# A minibinder for a strand edge of zebrafish NUDT18

The binder covers an exposed strand edge on NUDT18, the 8-oxo-dGDP phosphatase of Danio rerio, together with a neighboring helix and the end of the chain.

Target sequence: MDSQSSILEENLEKILRGEGLEFDSVAEQVDPVTLRKNVCYIVGAVIFNSKEEVLMVQEAKRECYGRWYLPAGRMEECESILEALQREVREEAGIDCQPITLLLVQEQGPRWVRFIFLAEETGGSLKTTAEADDESLQAHWWDRKSPLPLRAHDILSLIDAGLKYRRNPWFPVTQPVDFPCHVVCQRLFLTFISSRADADDRLWLLMSNNNTSHHPRLPIVVSFRTYISKAVSKLIEDCMPSSYISVHIRGILGVQHNGRIPGKTDGICFNTLVLLENTEEGAEIGSPPSLETDCYRWQEVTNQGLKAKIIERIKDGSVLPFQSL

Starting binder: SEKVRITIIVEGSPEEIREFLKRVEEIAHGLPLQITLLREGNRVWIRIRGDPEEVAKLALEILRIAAELGLKVEVEIEVDDPEKALEIAKEAIELAKKHGIDEVEIHIRVE

A model of the two together, with the target as the first chain:
């Protein structure tokens, strides 16, 4: 019995469930990110009452004064993502909430990441105009039909996603988990599927050959100034000599963040499901692309139960959406 | 070595993106280039690296396909040499004019 193989399979199951893993050191030396200096994280909430009316807040800021939006705001030092969500909803709307799931992660690189949650009311009372402050003027349940002057229309698709998820969830509940991270990065669940008409699919994962760990690890790609999701391209370009490679980012399996030590744990690790779809003609006949590096290797997933789970997630697209803006 | 990297970013409907990917795949194989296509939802990044003339030729073909399908297009040009970046940008602008492309964003990064 290979104990390293058993550990790998257990770790893959944890990531598929959204539980995360302790963050190991990255392959390259990278300085920690710092909240409010080189990263900015925003939380936003979609909350419905029993009538399927959505919680809205009236903006107090000069640029959008009197316009309506979802409860949303910037994460502060020493908070988890979930704590930031609960604080913003309380401050802006007067409502206590319990997060149910992430609905969408949006990004324009590390300097702008927005976490949109489906959440439920658990207490508090709507903020009234008598309680108006710099954060918001008041809060209201919106029937989604009556005219309401919106700050921006981007929230309409977010509200619709929340309704759809409540009625028919299409990916497992996915919440940020409490693991420290010093950079904005992706841990890649980078897959290749060898499919033939009359044979079982074969599944390959890209694995790191880091010799500082007692067990195999998934590759990590760090993002600095570009779109976070785009960092996958650089790994592929550096390591795979094929003249043509097509890659599909399916979405996020999990989000890892801690935030407890400013300037040291302000990073985020996204566990990202990635499918390598097309390669040059030689690779299409059942082998993953050749690698021009000792840093990585292809590992076939031979456990049939685990393989089936992974292939199902890929084919159904049953993952938290990751959206570059 | 005089390598150039161009990133073409397109966005459109699911049907438009599916047709775009099909047409790009038909022209992208067997070239003396390194091509990485990254899809995320209805947005596609196509990164092309290699000899400047070959990169420009393929980029122009991809831009023509995008124009014919009515896609939104953004172009990033990454070069070692600012003079090469300007030459590539001029060609992209002239192509956009020839094909009636209403809006193209071109970003140049010199490394």
């Amino acid at each position: 019995m290979d104990s390293q193989s058993s550990i790998l399979e257990e770790n893959l199951e944890k990531i598929l469930r959204g539980e995360g893993l302790e963050f190991d050191s990255v392959a390259e030396q990278v300085d920690p990110v710092t909240l409010r200096k080189n990263v900015c994280y925003i939380v936003g909430a979609v909350i419905f009452n029993s009538k399927e009316e959505v919680l809205m807040v009236q903006e107090a800021k000069r640029e959008c004064y009197g316009r309506w939006y979802l409860p949303a705001g910037r994460m502060e030092e020493c908070e988890s993502i979930l704590e930031a969500l609960q604080r913003e909803v309380r401050e802006e709307a007067g409502i206590d909430c319990q997060p149910i799931t992430l609905l969408l992660v949006q990004e324009q690189g590390p300097r702008w990441v927005r976490f949109i949650f489906l959440a439920e009311e658990t207490g508090g009372s709507l903020k009234t105009t008598a309680e108006a402050d710099d954060e918001s003027l008041q809060a209201h349940w919106w029937d989604r039909k009556s005219p309401l002057p919106l700050r921006a229309h981007d929230i309409l698709s977010l509200i619709d996603a929340g309704l759809k998820y409540r009625r028919n969830p299409w990916f497992p509940v996915t919440q940020p988990v409490d693991f420290p991270c010093h950079v904005v990065c992706q841990r890649l669940f980078l897959t290749f599927i060898s499919s033939r008409a009359d044979a079982d699919d074969r599944l390959w994962l890209l694995m790191s050959n880091n010799n500082t760990s007692h067990h195999p690890r998934l590759p990590i790609v760090v993002s600095f100034r570009t779109y976070i999701s785009k960092a996958v391209s650089k790994l592929i370009e550096d390591c795979m000599p094929s003249s043509y490679i097509s890659v599909h980012i399916r979405g996020i399996l999990g989000v890892q963040h801690n935030g407890r030590i400013p300037g040291k744990t302000d990073g985020i690790c996204f566990n990202t499901l990635v499918l390598l779809e097309n390669t040059e003609e030689g690779a299409e006949i059942g082998s993953p692309p050749s690698l021009e590096t000792d840093c990585y290797r292809w590992q076939e997933v031979t456990n049939q139960g685990l393989k089936a789970k992974i292939i199902e997630r890929i084919k159904d697209g049953s993952v938290l959406p990751f959206q570059s803006l | 070595s005089e390598k150039v990297r161009i990133t073409i970013i397109v966005e459109g409907s699911p049907e438009e993106i599916r047709e775009f990917l099909k047409r790009v795949e038909e022209i992208a194989h067997g070239l003396p280039l390194q091509i990485t296509l990254l899809r995320e939802g209805n947005r596609v990044w196509i990164r092309i690296r290699g000899d400047p003339e070959e990169v420009a030729k393929l980029a122009l073909e991809i831009l023509r396909i995008a124009a014919e399908l009515g896609l939104k297009v953004e172009v990033e040009i990454e070069v070692d040499d600012p003079e090469k970046a300007l030459e590539i940008a001029k060609e992209a602008i002239e192509l956009a004019k020839k094909h009636g492309i209403d809006e193209v964003e071109i970003h140049i990064r010199v490394e």

All structures here are predicted, and the binding outcomes are computed from their interfaces rather than measured. The binder has 111 residues, so higher residue numbers always belong to the target.

Binder strand 2 pairs with the target backbone from S243 to I249. The binder's sheet also faces Y227 and the helix carrying K230, S233 and E237. Each mutant is built on the current lead, initially the starting binder.

## 1. L31T

Binder L31 sits in a loop and only grazes S243. Consider L31T, which is predicted to leave binding about the same.

T31 makes no persistent target contact, so this position probably contributes little. The replacement is not kept.

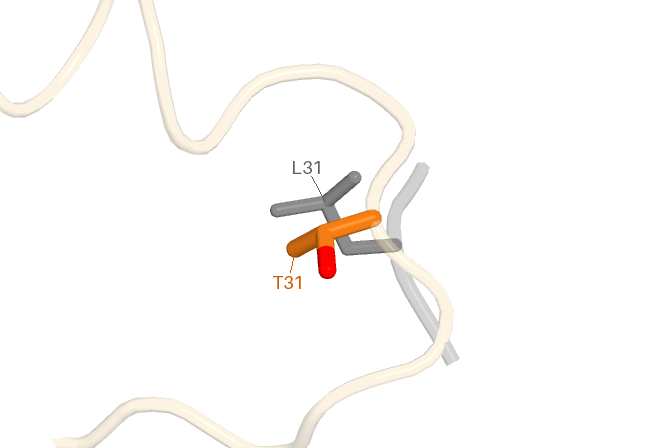
L31T, with the old side chain gray and the new one orange; target residues, blue in close-ups, are too distant to be drawn here. Dashes in these pictures mark polar contacts in a single prediction; the discussion ignores those that don't recur across predictions.

## 2. I35T and T36A

On strand 2, I35 pairs with the backbone of S243 and I245 and rests against Y244, while T36 touches S233. With I35T and T36A, the binder ends up with far worse predicted binding.

No reliable bound arrangement emerges, so contacts cannot explain the decline. Alanine favors strands less than threonine and may loosen the pairing edge, but neither replacement is isolated. Both are dropped.

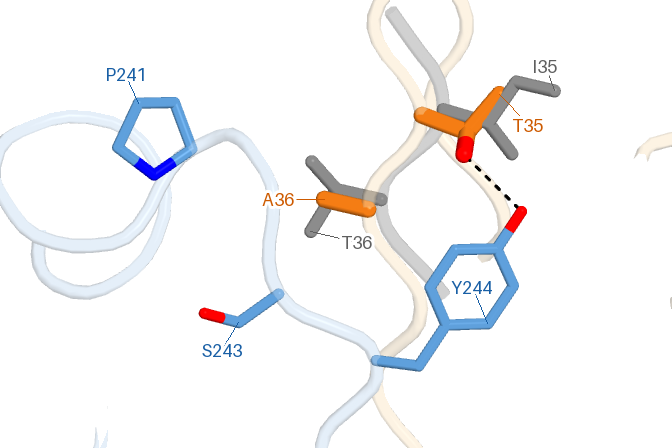
I35T and T36A near target P241, S243 and Y244, with the old binder laid onto the new pose.

## 3. T36V and R47E

T36 touches S233, and R47 on strand 3 forms a salt bridge with E237 while lying near the positive K230. The predicted affinity of this mutant comes out ahead of the current lead.

V36 contacts both S233 and the nonpolar I236. E47 forms a salt bridge with K230 and a hydrogen bond to S233, although it lies near the negative E237. Better nonpolar contact, relief of repulsion from K230, or both may account for the gain. This mutant becomes the current lead.

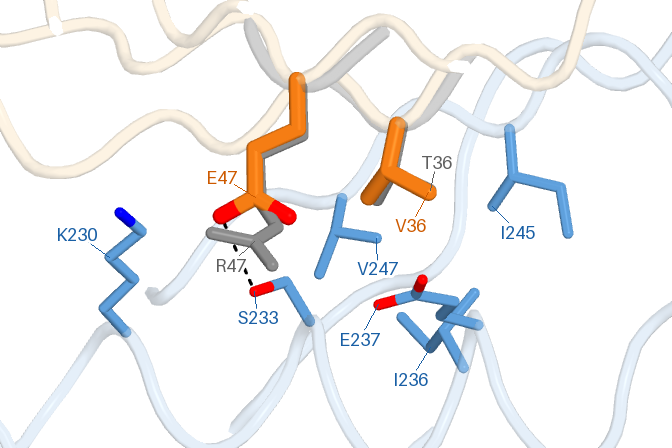
T36V and R47E with target K230, S233, I236 and E237.

## 4. I35A, L37M and E40N

Three replacements are made along strand 2. I35 and L37 pair with the target backbone and touch Y244 and S246, respectively, while E40 hydrogen-bonds to S229 and S324. The computed outcome for binding is essentially no change.

Backbone pairing survives. A35 loses Y244 but M37 reaches it, and N40 gives up S229 while bonding to S324 and the F322 backbone. These exchanges may offset one another. The current lead stays.

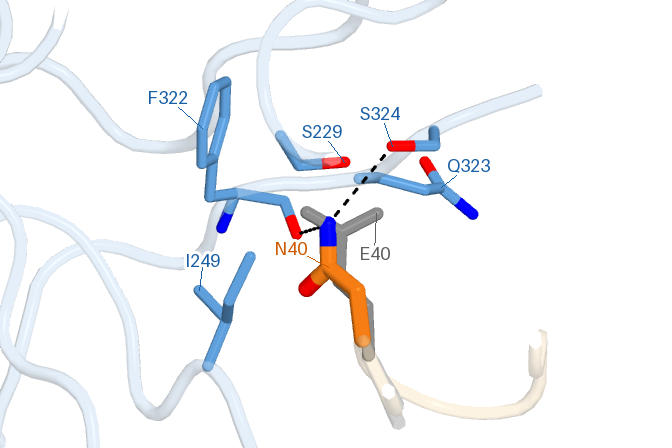
E40N with target S229, I249, F322 and S324.

## 5. I35T and E47N

I35 lies against Y244, and E47 engages K230 and S233. Consider I35T with E47N, a pair expected to leave binding much as it is.

T35 retains the backbone pairing and Y244 contact, while N47 only brushes the target helix. The E47 salt bridge therefore seems dispensable. Tolerance of T35 here also points toward T36A as the problem in mutant 2, although the backgrounds differ. Neither replacement is kept.

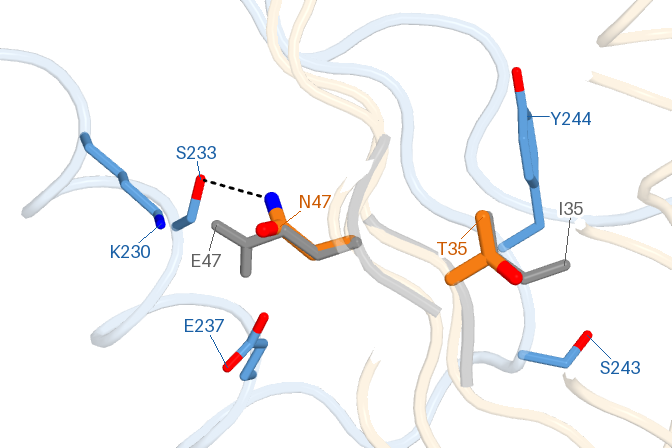
I35T and E47N with target K230, S233, E237 and Y244.

## 6. V36Q and E47R

V36 touches S233 and I236, and E47 pairs with K230. With V36Q and E47R, modelled binding ends up far worse.

The binder cannot be placed with confidence. Since the starting binder docks with R47, suspicion falls on glutamine, which is long and polar for a site beside I236. Renewed repulsion from K230 may contribute. Both replacements are dropped.

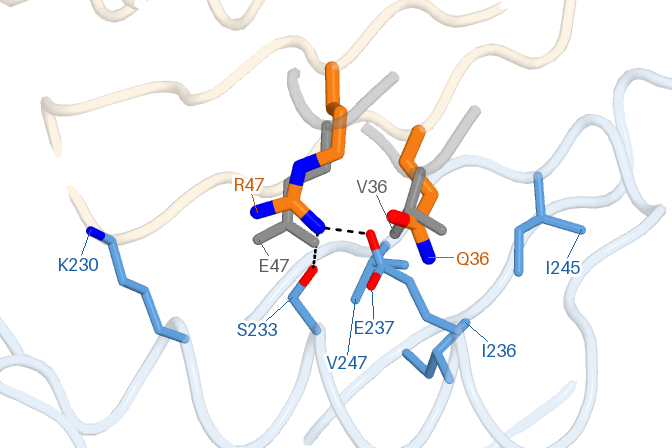
V36Q and E47R with target K230, S233, I236 and E237.

## 7. E25R, W45Y, E47T and E78Y

E25 on helix 1 contacts Y244 and N278. On strand 3, W45 touches Y227 and S324, and E47 pairs with K230. E78 on strand 4 has no stable target partner. Set against the current lead, this mutant comes out ahead in predicted affinity.

Y45 lies against Y227 and K230, T47 touches E237, and Y78 hydrogen-bonds to K230, while R25 makes only glancing contact. Removing a negative charge beside E237 and surrounding K230 with neutral side chains may help, but no single replacement can take the credit. All four are carried forward.

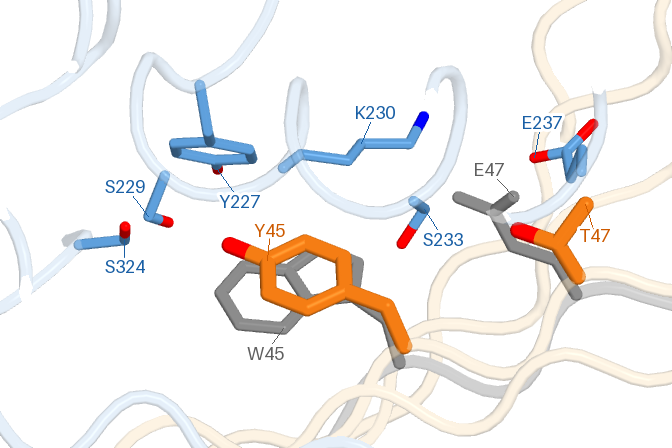
W45Y and E47T with target Y227, K230, E237 and S324.

## 8. L38M

Methionine replaces L38, which projects from strand 2 toward K230, V247 and I249. The predicted outcome for binding is a decline.

M38 keeps V247 and I249 but loses K230, and neighboring V36 loses S233. A flexible, unbranched chain probably fills this recess between target helix and strand less snugly. The current lead stays.

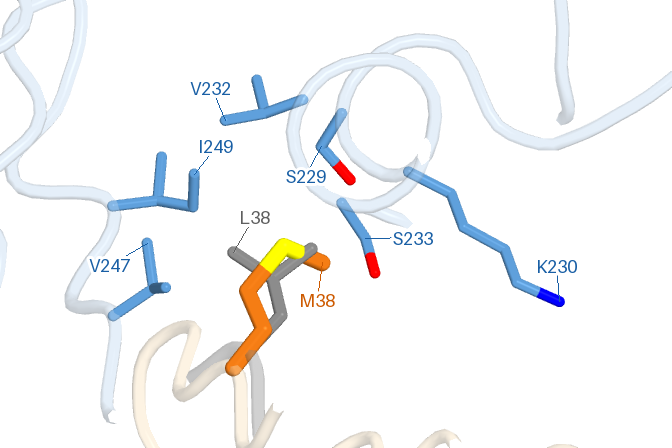
L38M with target K230, V232, V247 and I249.

## 9. Y78E

Y78 hydrogen-bonds to K230. Consider Y78E, which has little effect on computed binding.

E78 finds no lasting target contact. The tyrosine thus appears unnecessary for the gain in mutant 7, perhaps because other binder residues also engage K230. The current lead keeps Y78.

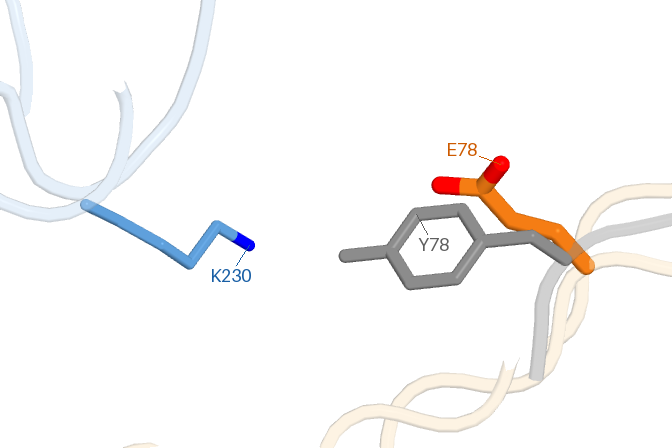
Y78E with target K230.

## 10. L38F

L38 occupies the recess lined by K230, V247 and I249. With phenylalanine there, predicted binding ends up far worse.

F38 keeps those neighbors and adds S229 and V232, but binder R39 loses its backbone hydrogen bond with V247. The ring may be too bulky, gaining contacts at the expense of strand pairing. It is not kept.

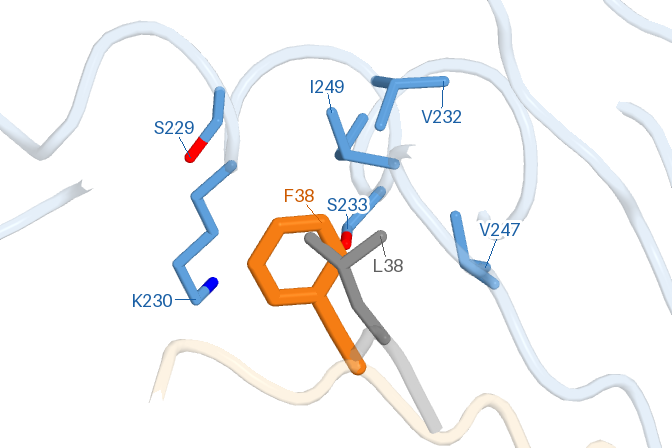
L38F with target S229, K230, V232, V247 and I249.

## 11. L38I

Isoleucine replaces the same leucine beside K230, V247 and I249, moving the branch point without adding volume. The mutant's predicted affinity comes out slightly ahead.

I38 retains those contacts and also reaches V232 and S233. Branching near the backbone favors strands and may fit the recess a little more closely. This mutant becomes the current lead.

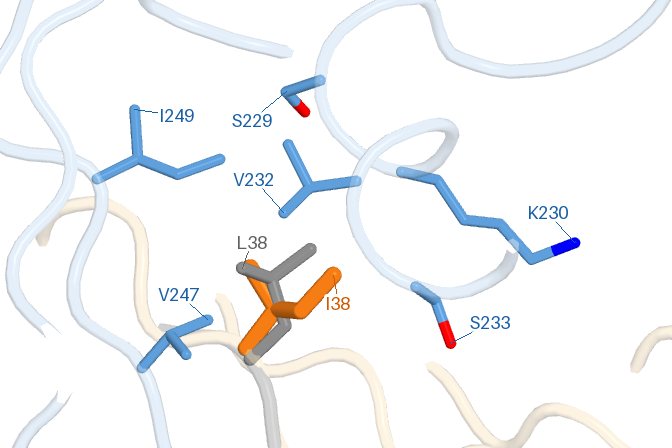
L38I with target K230, V232, S233, V247 and I249.

## 12. Y78E alongside I38

Glutamate again replaces Y78, which still hydrogen-bonds to K230. The modelled outcome for binding is no appreciable change.

This time E78 forms a salt bridge with K230. Together with mutant 9, this suggests that the kind of contact made here matters little. Y78 stays.

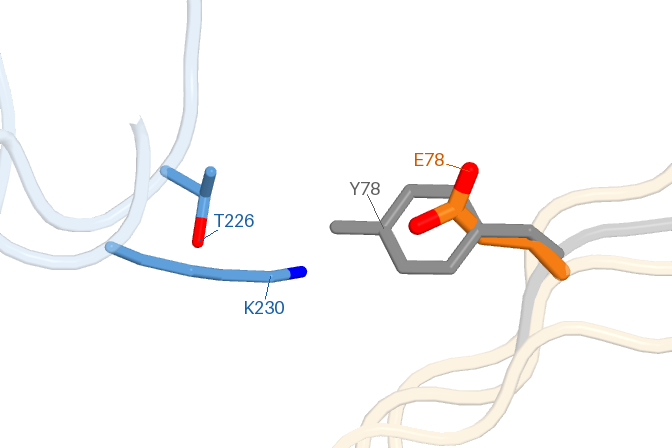
Y78E with target T226 and K230.

## 13. V36L and E74I

V36 touches S233 and I236, while E74 on strand 4 leans against Y227 and hydrogen-bonds to it. Consider V36L with E74I, which is predicted to worsen binding.

L36 extends its contacts to E237 and I245, but I74 no longer engages the target, and binder I9 also loses Y227. Crowding at position 36 or poorer coverage of Y227 could be responsible. Neither replacement is kept.

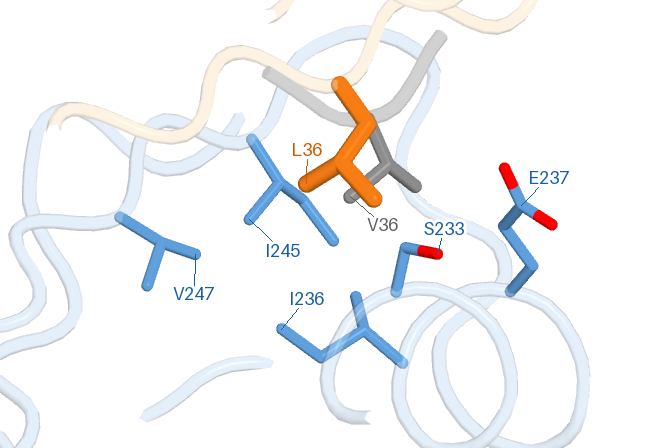
V36L with target S233, I236, E237 and I245.

## 14. E40Y, Y45V and E74V

E40 hydrogen-bonds to S229 and S324, Y45 contacts Y227, K230 and S324, and E74 bonds to Y227. With all three replaced, computed binding ends up worse.

Y40 still bonds to both serines, but V45 merely skims S229 and V74 has no persistent partner. The short valines probably leave Y227 less well covered, although a cost from Y40 cannot be excluded. The current lead stays.

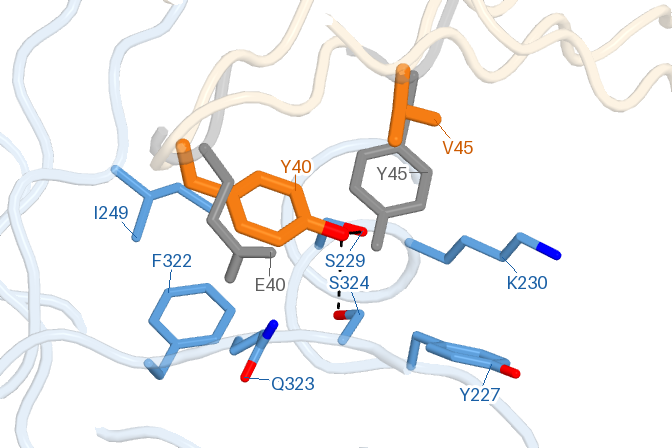
E40Y and Y45V with target Y227, S229, K230 and S324.

## The best design and what the target favors

Mutant 11 ranks highest, with a confidently modelled interface and far better predicted binding than the start. It differs from the starting binder by E25R, T36V, L38I, W45Y, R47T and E78Y.

Final binder: SEKVRITIIVEGSPEEIREFLKRVREIAHGLPLQIVLIREGNRVYITIRGDPEEVAKLALEILRIAAELGLKVEVEIYVDDPEKALEIAKEAIELAKKHGIDEVEIHIRVE

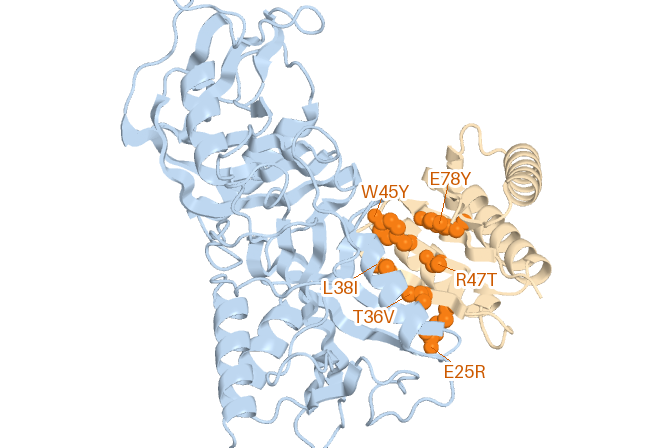
The final complex, with the target pale blue, the binder pale orange and side chains that differ from the start as orange spheres.

The predictions favor a binder strand whose positions 35, 37 and 39 pair with the target backbone from S243 to I249, with some freedom of side chain at 35 and 37. Between them, compact, branched, nonpolar residues do best: valine at 36 against I236, and isoleucine, narrowly over leucine, at 38 against V247 and I249. The evidence is firmest at 38, where replacements are made singly.

Around this core, the favored designs have a hydrogen-bonding residue at 40 for S324, and an aromatic at 45 and glutamate at 74 for Y227. Neutral threonine suits position 47, between the opposite charges of K230 and E237. Positions 31 and 78 tolerate the replacements tried.

The predictions argue against methionine and especially phenylalanine at 38. Less directly, through combined replacements, they also disfavor alanine, glutamine or leucine at 36, and aliphatic side chains at 45 and 74 that give up contact with Y227.